Target, an IS116/IS110/IS902 family transposase from Enterobacterales (possibly a single domain of it): MKTFVGLDVSQKKTSVCVIDHNGNKIRMANVDTHPGVIADYLFSEGFDKSKIGLETGPLCVWLYHSLKSLGLDIDCVHARHVHAALSMQLNKTDQNDAFGIARLVLSGWYKPVHVKSLVNRYGFVRHLRDI

Starting design, an 87-residue minibinder: GIDELAEYVVTLYKESKGDEKKLRKALKKAIKKMLKFVKKNPGYEDAREAAKLLTEMKEDIEDTDPRNKFYMMFSMLAVIEEEMEEQ

The site on the target includes a largely hydrophobic stretch, Pro58, Leu59, Val61 and Trp62, along with the aromatic rings of Tyr122 and Phe124. Around these lie polar Gln11 and positively charged Lys12, Lys116 and Arg121. The binder meets this surface with helices 1, 3 and 4. Every structure and every change in binding below is computed, not measured.

## Round 1: Tyr71 and Phe74

On binder helix 4, Tyr71 rests against target Trp62 and His127, and Phe74 against target Tyr122 and Phe124. Does the binder attach better after changing tyrosine 71 to histidine and phenylalanine 74 to valine?

Prediction: No, it attaches less well. His71 touches target Trp62, Phe124, Leu128 and Ile131, while Val74 keeps both aromatic partners and adds Leu118. Smaller side chains may fill this surface less snugly, though the two effects can't be separated.

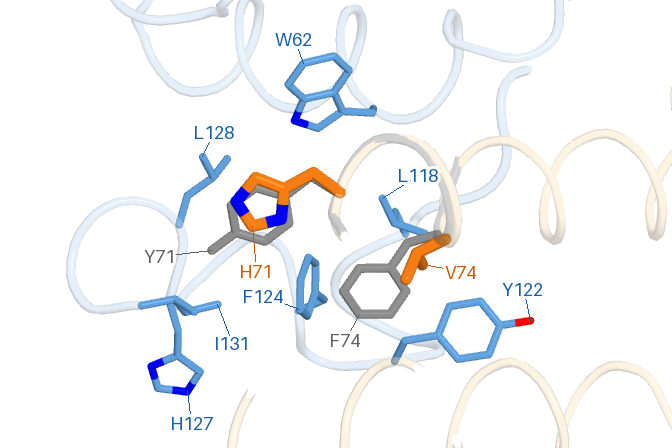
Tyrosine 71 to histidine and phenylalanine 74 to valine near target Trp62, Tyr122 and Phe124, with old side chains gray, new ones orange and target residues blue. Only one of the repeated predictions is pictured each time, with dashes for its possible hydrogen bonds; some don't hold up in repeat predictions, and the text doesn't count them.

## Round 2: Met72

Binder Met72, on helix 4, lies against target Gln11, Leu59 and Trp62. Does methionine 72 to lysine make a better binder than the best design so far?

Prediction: No, a far poorer one. Lys72 still touches Leu59 and Trp62 and hydrogen bonds to the Gln11 backbone, but that probably can't repay the cost of putting a charge among hydrophobic neighbors.

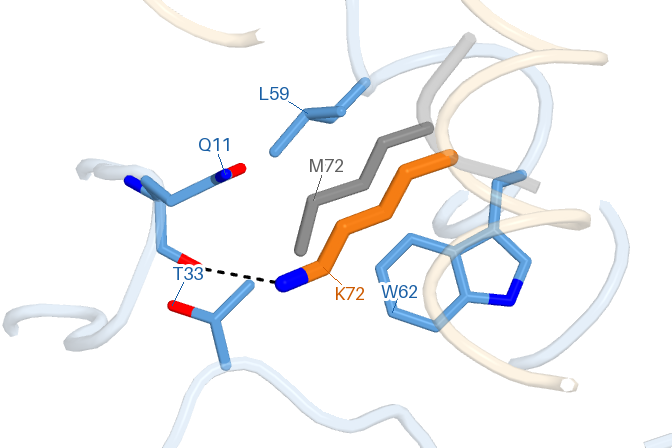
Methionine 72 to lysine, with target Gln11, Leu59 and Trp62.

## Round 3: Asp63

Asp63, in a binder loop, forms a salt bridge with target Lys12. Does aspartate 63 to threonine reduce affinity?

Prediction: No, it stays about the same. Thr63 makes no lasting contact, but binder Asp60 also pairs with Lys12, which may make this bridge dispensable. The mutation is not kept.

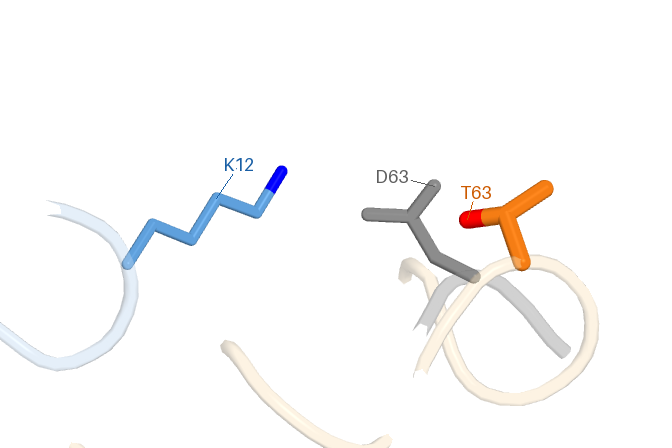
Aspartate 63 to threonine, with target Lys12.

## Round 4: Phe74

Binder Phe74 sits against target Tyr122 and Phe124. Does the binder hold on better after phenylalanine 74 to methionine?

Prediction: No, it holds on much less well. Met74 touches the same two residues, so the likely difference is shape: a flexible chain may be a poor substitute for a flat ring among other rings.

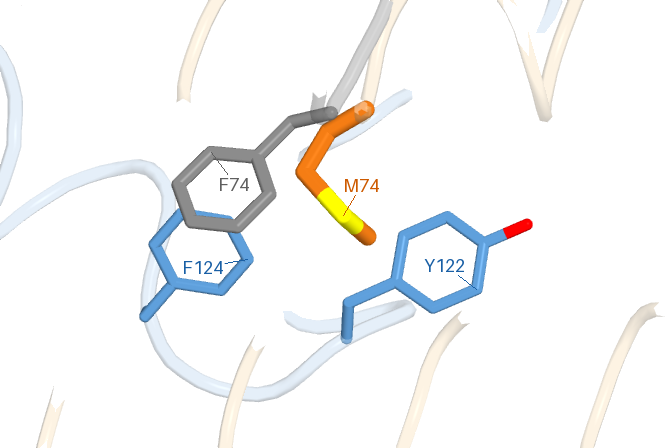
Phenylalanine 74 to methionine, with target Tyr122 and Phe124.

## Round 5: Tyr13 and Met72

Tyr13, on binder helix 1, touches target Phe124, and binder Met72 touches target Gln11, Leu59 and Trp62. Is the version with tyrosine 13 to leucine and methionine 72 to leucine the better binder?

Prediction: No, it is far poorer. No reliable bound arrangement emerges, so there are no contacts to interpret, and either mutation could be responsible.

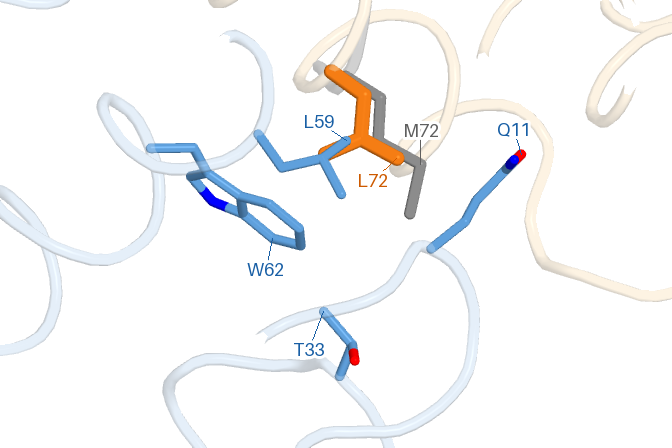
Methionine 72 to leucine, with target Gln11, Leu59 and Trp62.

## Round 6: Ala6 and Glu56

Ala6, on binder helix 1, touches target Arg121, while Glu56, on helix 3, hydrogen bonds to target Gln11. Do alanine 6 to isoleucine and glutamate 56 to lysine lower affinity?

Prediction: Yes, sharply. The binder can't be placed with confidence. Added bulk at 6 or the reversed charge at 56 could each be the cause.

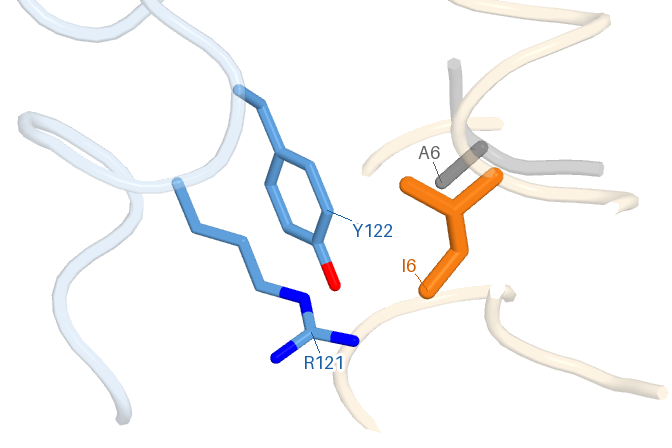
Alanine 6 to isoleucine, with target Arg121 and Tyr122.

## Round 7: Tyr71

The ring of binder Tyr71 meets target Trp62 and His127. Does tyrosine 71 to valine help the binder attach?

Prediction: No, it attaches far less well. Val71 keeps Trp62 and picks up target Leu128, but loses His127. Together with round 1, this suggests the position needs a large ring.

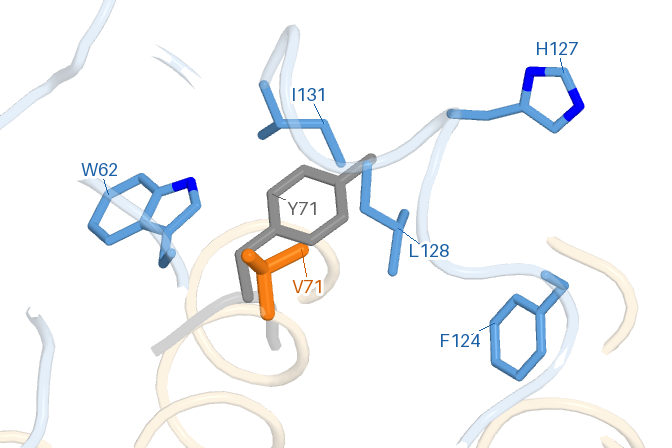
Tyrosine 71 to valine, with target Trp62, His127 and Leu128.

## Round 8: Val79

Binder Val79, on helix 4, leans on target Pro58 and Val61. Does valine 79 to serine give a better binder than the best design so far?

Prediction: Yes, it is the better binder, and the mutation is carried forward. Ser79 touches only Pro58, but neighboring binder Ala78 now reaches target Leu118 and Tyr122. A smaller side chain may let the helix settle more closely.

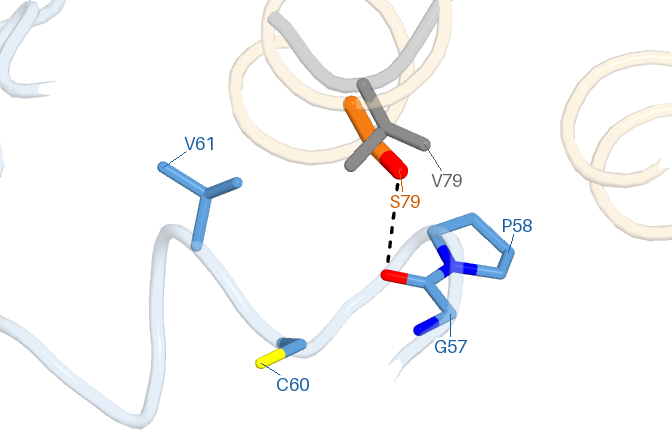
Valine 79 to serine, with target Pro58 and Val61.

## Round 9: Glu49 and Leu77

Glu49, on binder helix 3, rests on target Pro58, and Leu77, on helix 4, now touches target Tyr122. Do glutamate 49 to aspartate and leucine 77 to arginine weaken binding?

Prediction: Yes, greatly, and no dependable complex forms. Aspartate has less reach, and arginine brings a charge to a hydrophobic position, but neither is tested alone.

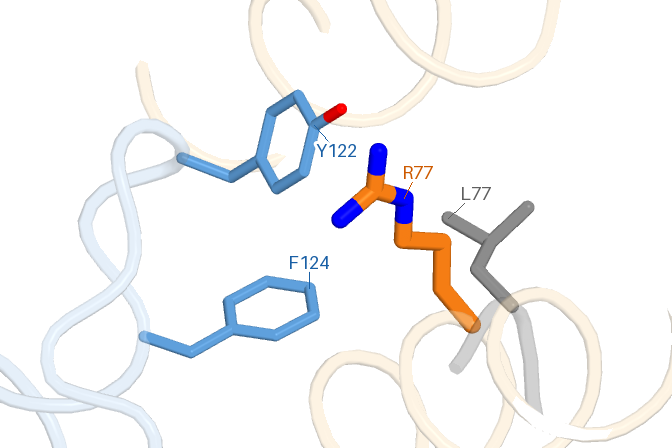
Leucine 77 to arginine, with target Tyr122 and Phe124.

## Round 10: Met57

Binder Met57, on helix 3, only grazes target Gln11 at this stage. Does the binder attach better after methionine 57 to phenylalanine?

Prediction: No, it attaches less well. Phe57 does lie against Gln11, but binder Tyr71 loses target Phe124 and binder Ala78 loses target Leu118. The bulky ring may nudge helix 4 out of place.

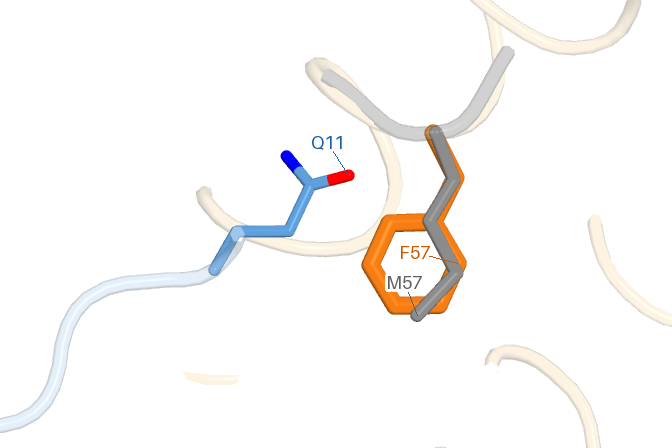
Methionine 57 to phenylalanine, with target Gln11.

## Round 11: Leu53 and Tyr71

Leu53, on binder helix 3, touches target Gln11, Pro58 and Leu59, with a backbone hydrogen bond to Gln11. Binder Tyr71 now meets target Trp62, Phe124 and His127 and hydrogen bonds to the Gly123 backbone. Do leucine 53 to methionine and tyrosine 71 to phenylalanine make a better binder?

Prediction: Yes, and both mutations are carried forward. Each new side chain keeps its packing partners, although both hydrogen bonds go. Binder Asp46 gains target Pro58, and binder Met57 sits more firmly on Gln11. Fit may matter more here than those bonds, but neither mutation can take the credit alone.

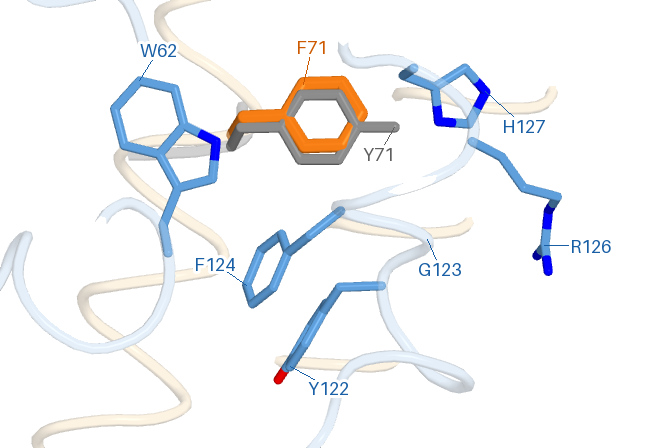
Tyrosine 71 to phenylalanine, with target Trp62, Gly123, Phe124 and His127.

## Round 12: Ser75

Binder Ser75, on helix 4, tucks against target Leu59 and Trp62 and hydrogen bonds to the backbone of Pro58, Leu59 and Trp62. Does serine 75 to asparagine reduce affinity?

Prediction: Yes, drastically, leaving no trustworthy bound structure. Asparagine can hydrogen bond too, but is probably too large for a spot so close to the target's backbone.

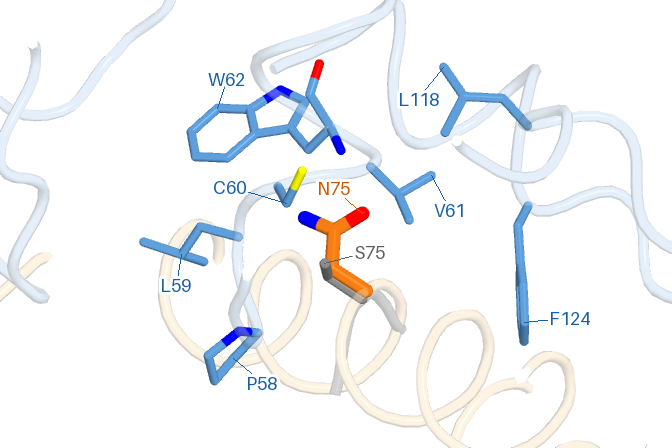
Serine 75 to asparagine, with target Pro58, Leu59, Val61 and Trp62.

## Round 13: Asn68 and Phe74

Asn68, on binder helix 4, hydrogen bonds to the backbone of target Thr33 and touches His34 and Trp62. Binder Phe74 still meets target Tyr122 and Phe124. Is attachment better after asparagine 68 to glutamine and phenylalanine 74 to methionine?

Prediction: No, it is much worse. Gln68 keeps only Trp62, while Met74 retains both partners. The lost hydrogen bond may hurt, but Met74 alone was costly in round 4 and could account for the drop.

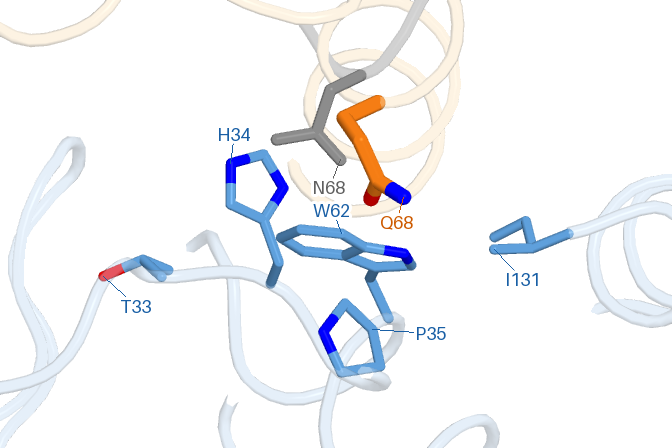
Asparagine 68 to glutamine, with target Thr33, His34 and Trp62.

## Round 14: Glu56

Binder Glu56 hydrogen bonds to target Gln11. Does glutamate 56 to lysine, on its own, improve on the best design so far?

Prediction: No, it gives a far poorer binder. Lys56 touches Gln11 without the hydrogen bond, and its positive charge may be unwelcome near target Lys12. This mutation could also explain round 6.

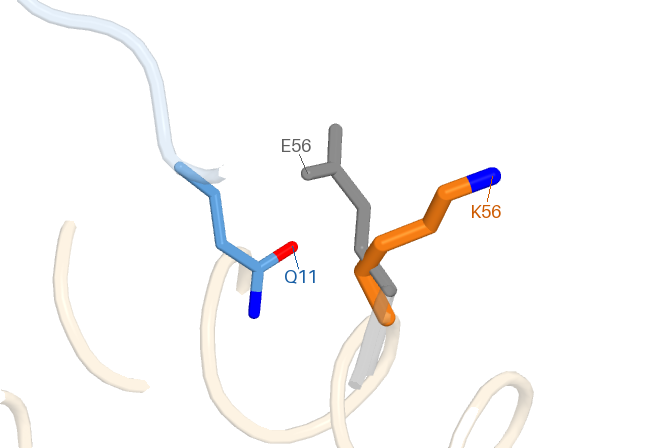
Glutamate 56 to lysine, with target Gln11.

## Round 15: Glu49

Binder Glu49 lies against target Pro58. Does glutamate 49 to methionine lower affinity?

Prediction: No, it leaves it about where it is. Met49 also rests on Pro58, suggesting that this contact doesn't depend on charge. The best design so far keeps its glutamate.

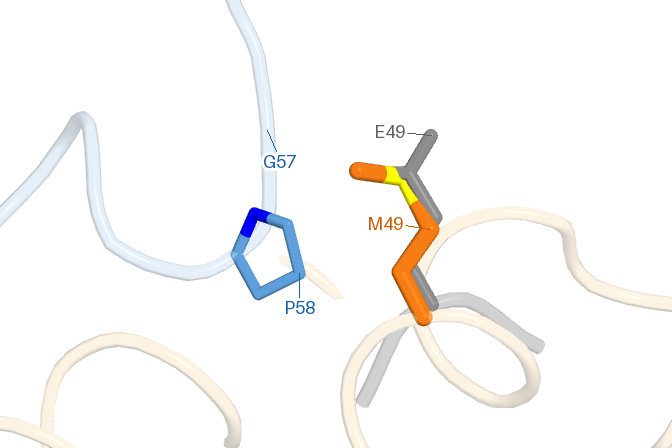
Glutamate 49 to methionine, with target Gly57 and Pro58.

## Round 16: Met53

Binder Met53 spans target Gln11, Pro58 and Leu59. Does the binder attach better after methionine 53 to valine?

Prediction: No, it attaches far less well. Val53 reaches only Gln11, and binder Asp46 and Ser79 both lose Pro58. Valine seems too short to cover the patch that leucine and methionine both reach.

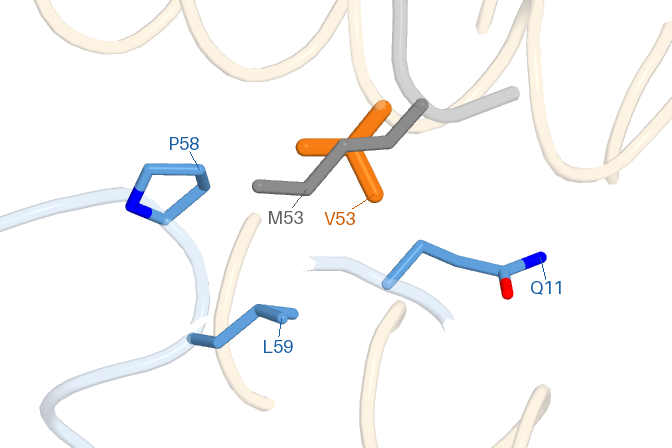
Methionine 53 to valine, with target Gln11, Pro58 and Leu59.

## What this target wants

The best design overall comes from round 11 and carries leucine 53 to methionine, tyrosine 71 to phenylalanine and valine 79 to serine. It is predicted to bind far better than the starting design, with a confidently modelled interface.

Final design: GIDELAEYVVTLYKESKGDEKKLRKALKKAIKKMLKFVKKNPGYEDAREAAKMLTEMKEDIEDTDPRNKFFMMFSMLASIEEEMEEQ

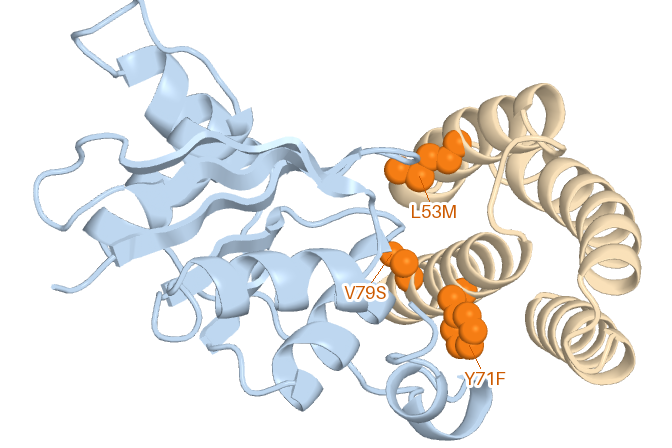
The final complex, with the target pale blue, the binder pale orange and the side chains that differ from the start as orange spheres.

The predictions favor a binder whose helix 4 fits closely against target Pro58 through Trp62 and the rings of Tyr122 and Phe124. On the binder, that means large aromatic side chains at 71 and 74, methionine at 72, a small serine at 75 to bond with the target's backbone, and serine over valine at 79. Helix 3 does best with a long hydrophobic side chain at 53 and glutamate at 56, both facing target Gln11.

At the edges, binder Asp63 appears dispensable and position 49 tolerates methionine. The final model also has salt bridges to target Lys12, Lys116, Arg121 and Asp130, though the rounds don't isolate their value.

The predictions argue against lysine at binder positions 56 or 72, extra bulk at 57 or 75, short side chains at 53 or 71, and giving up the ring at 74.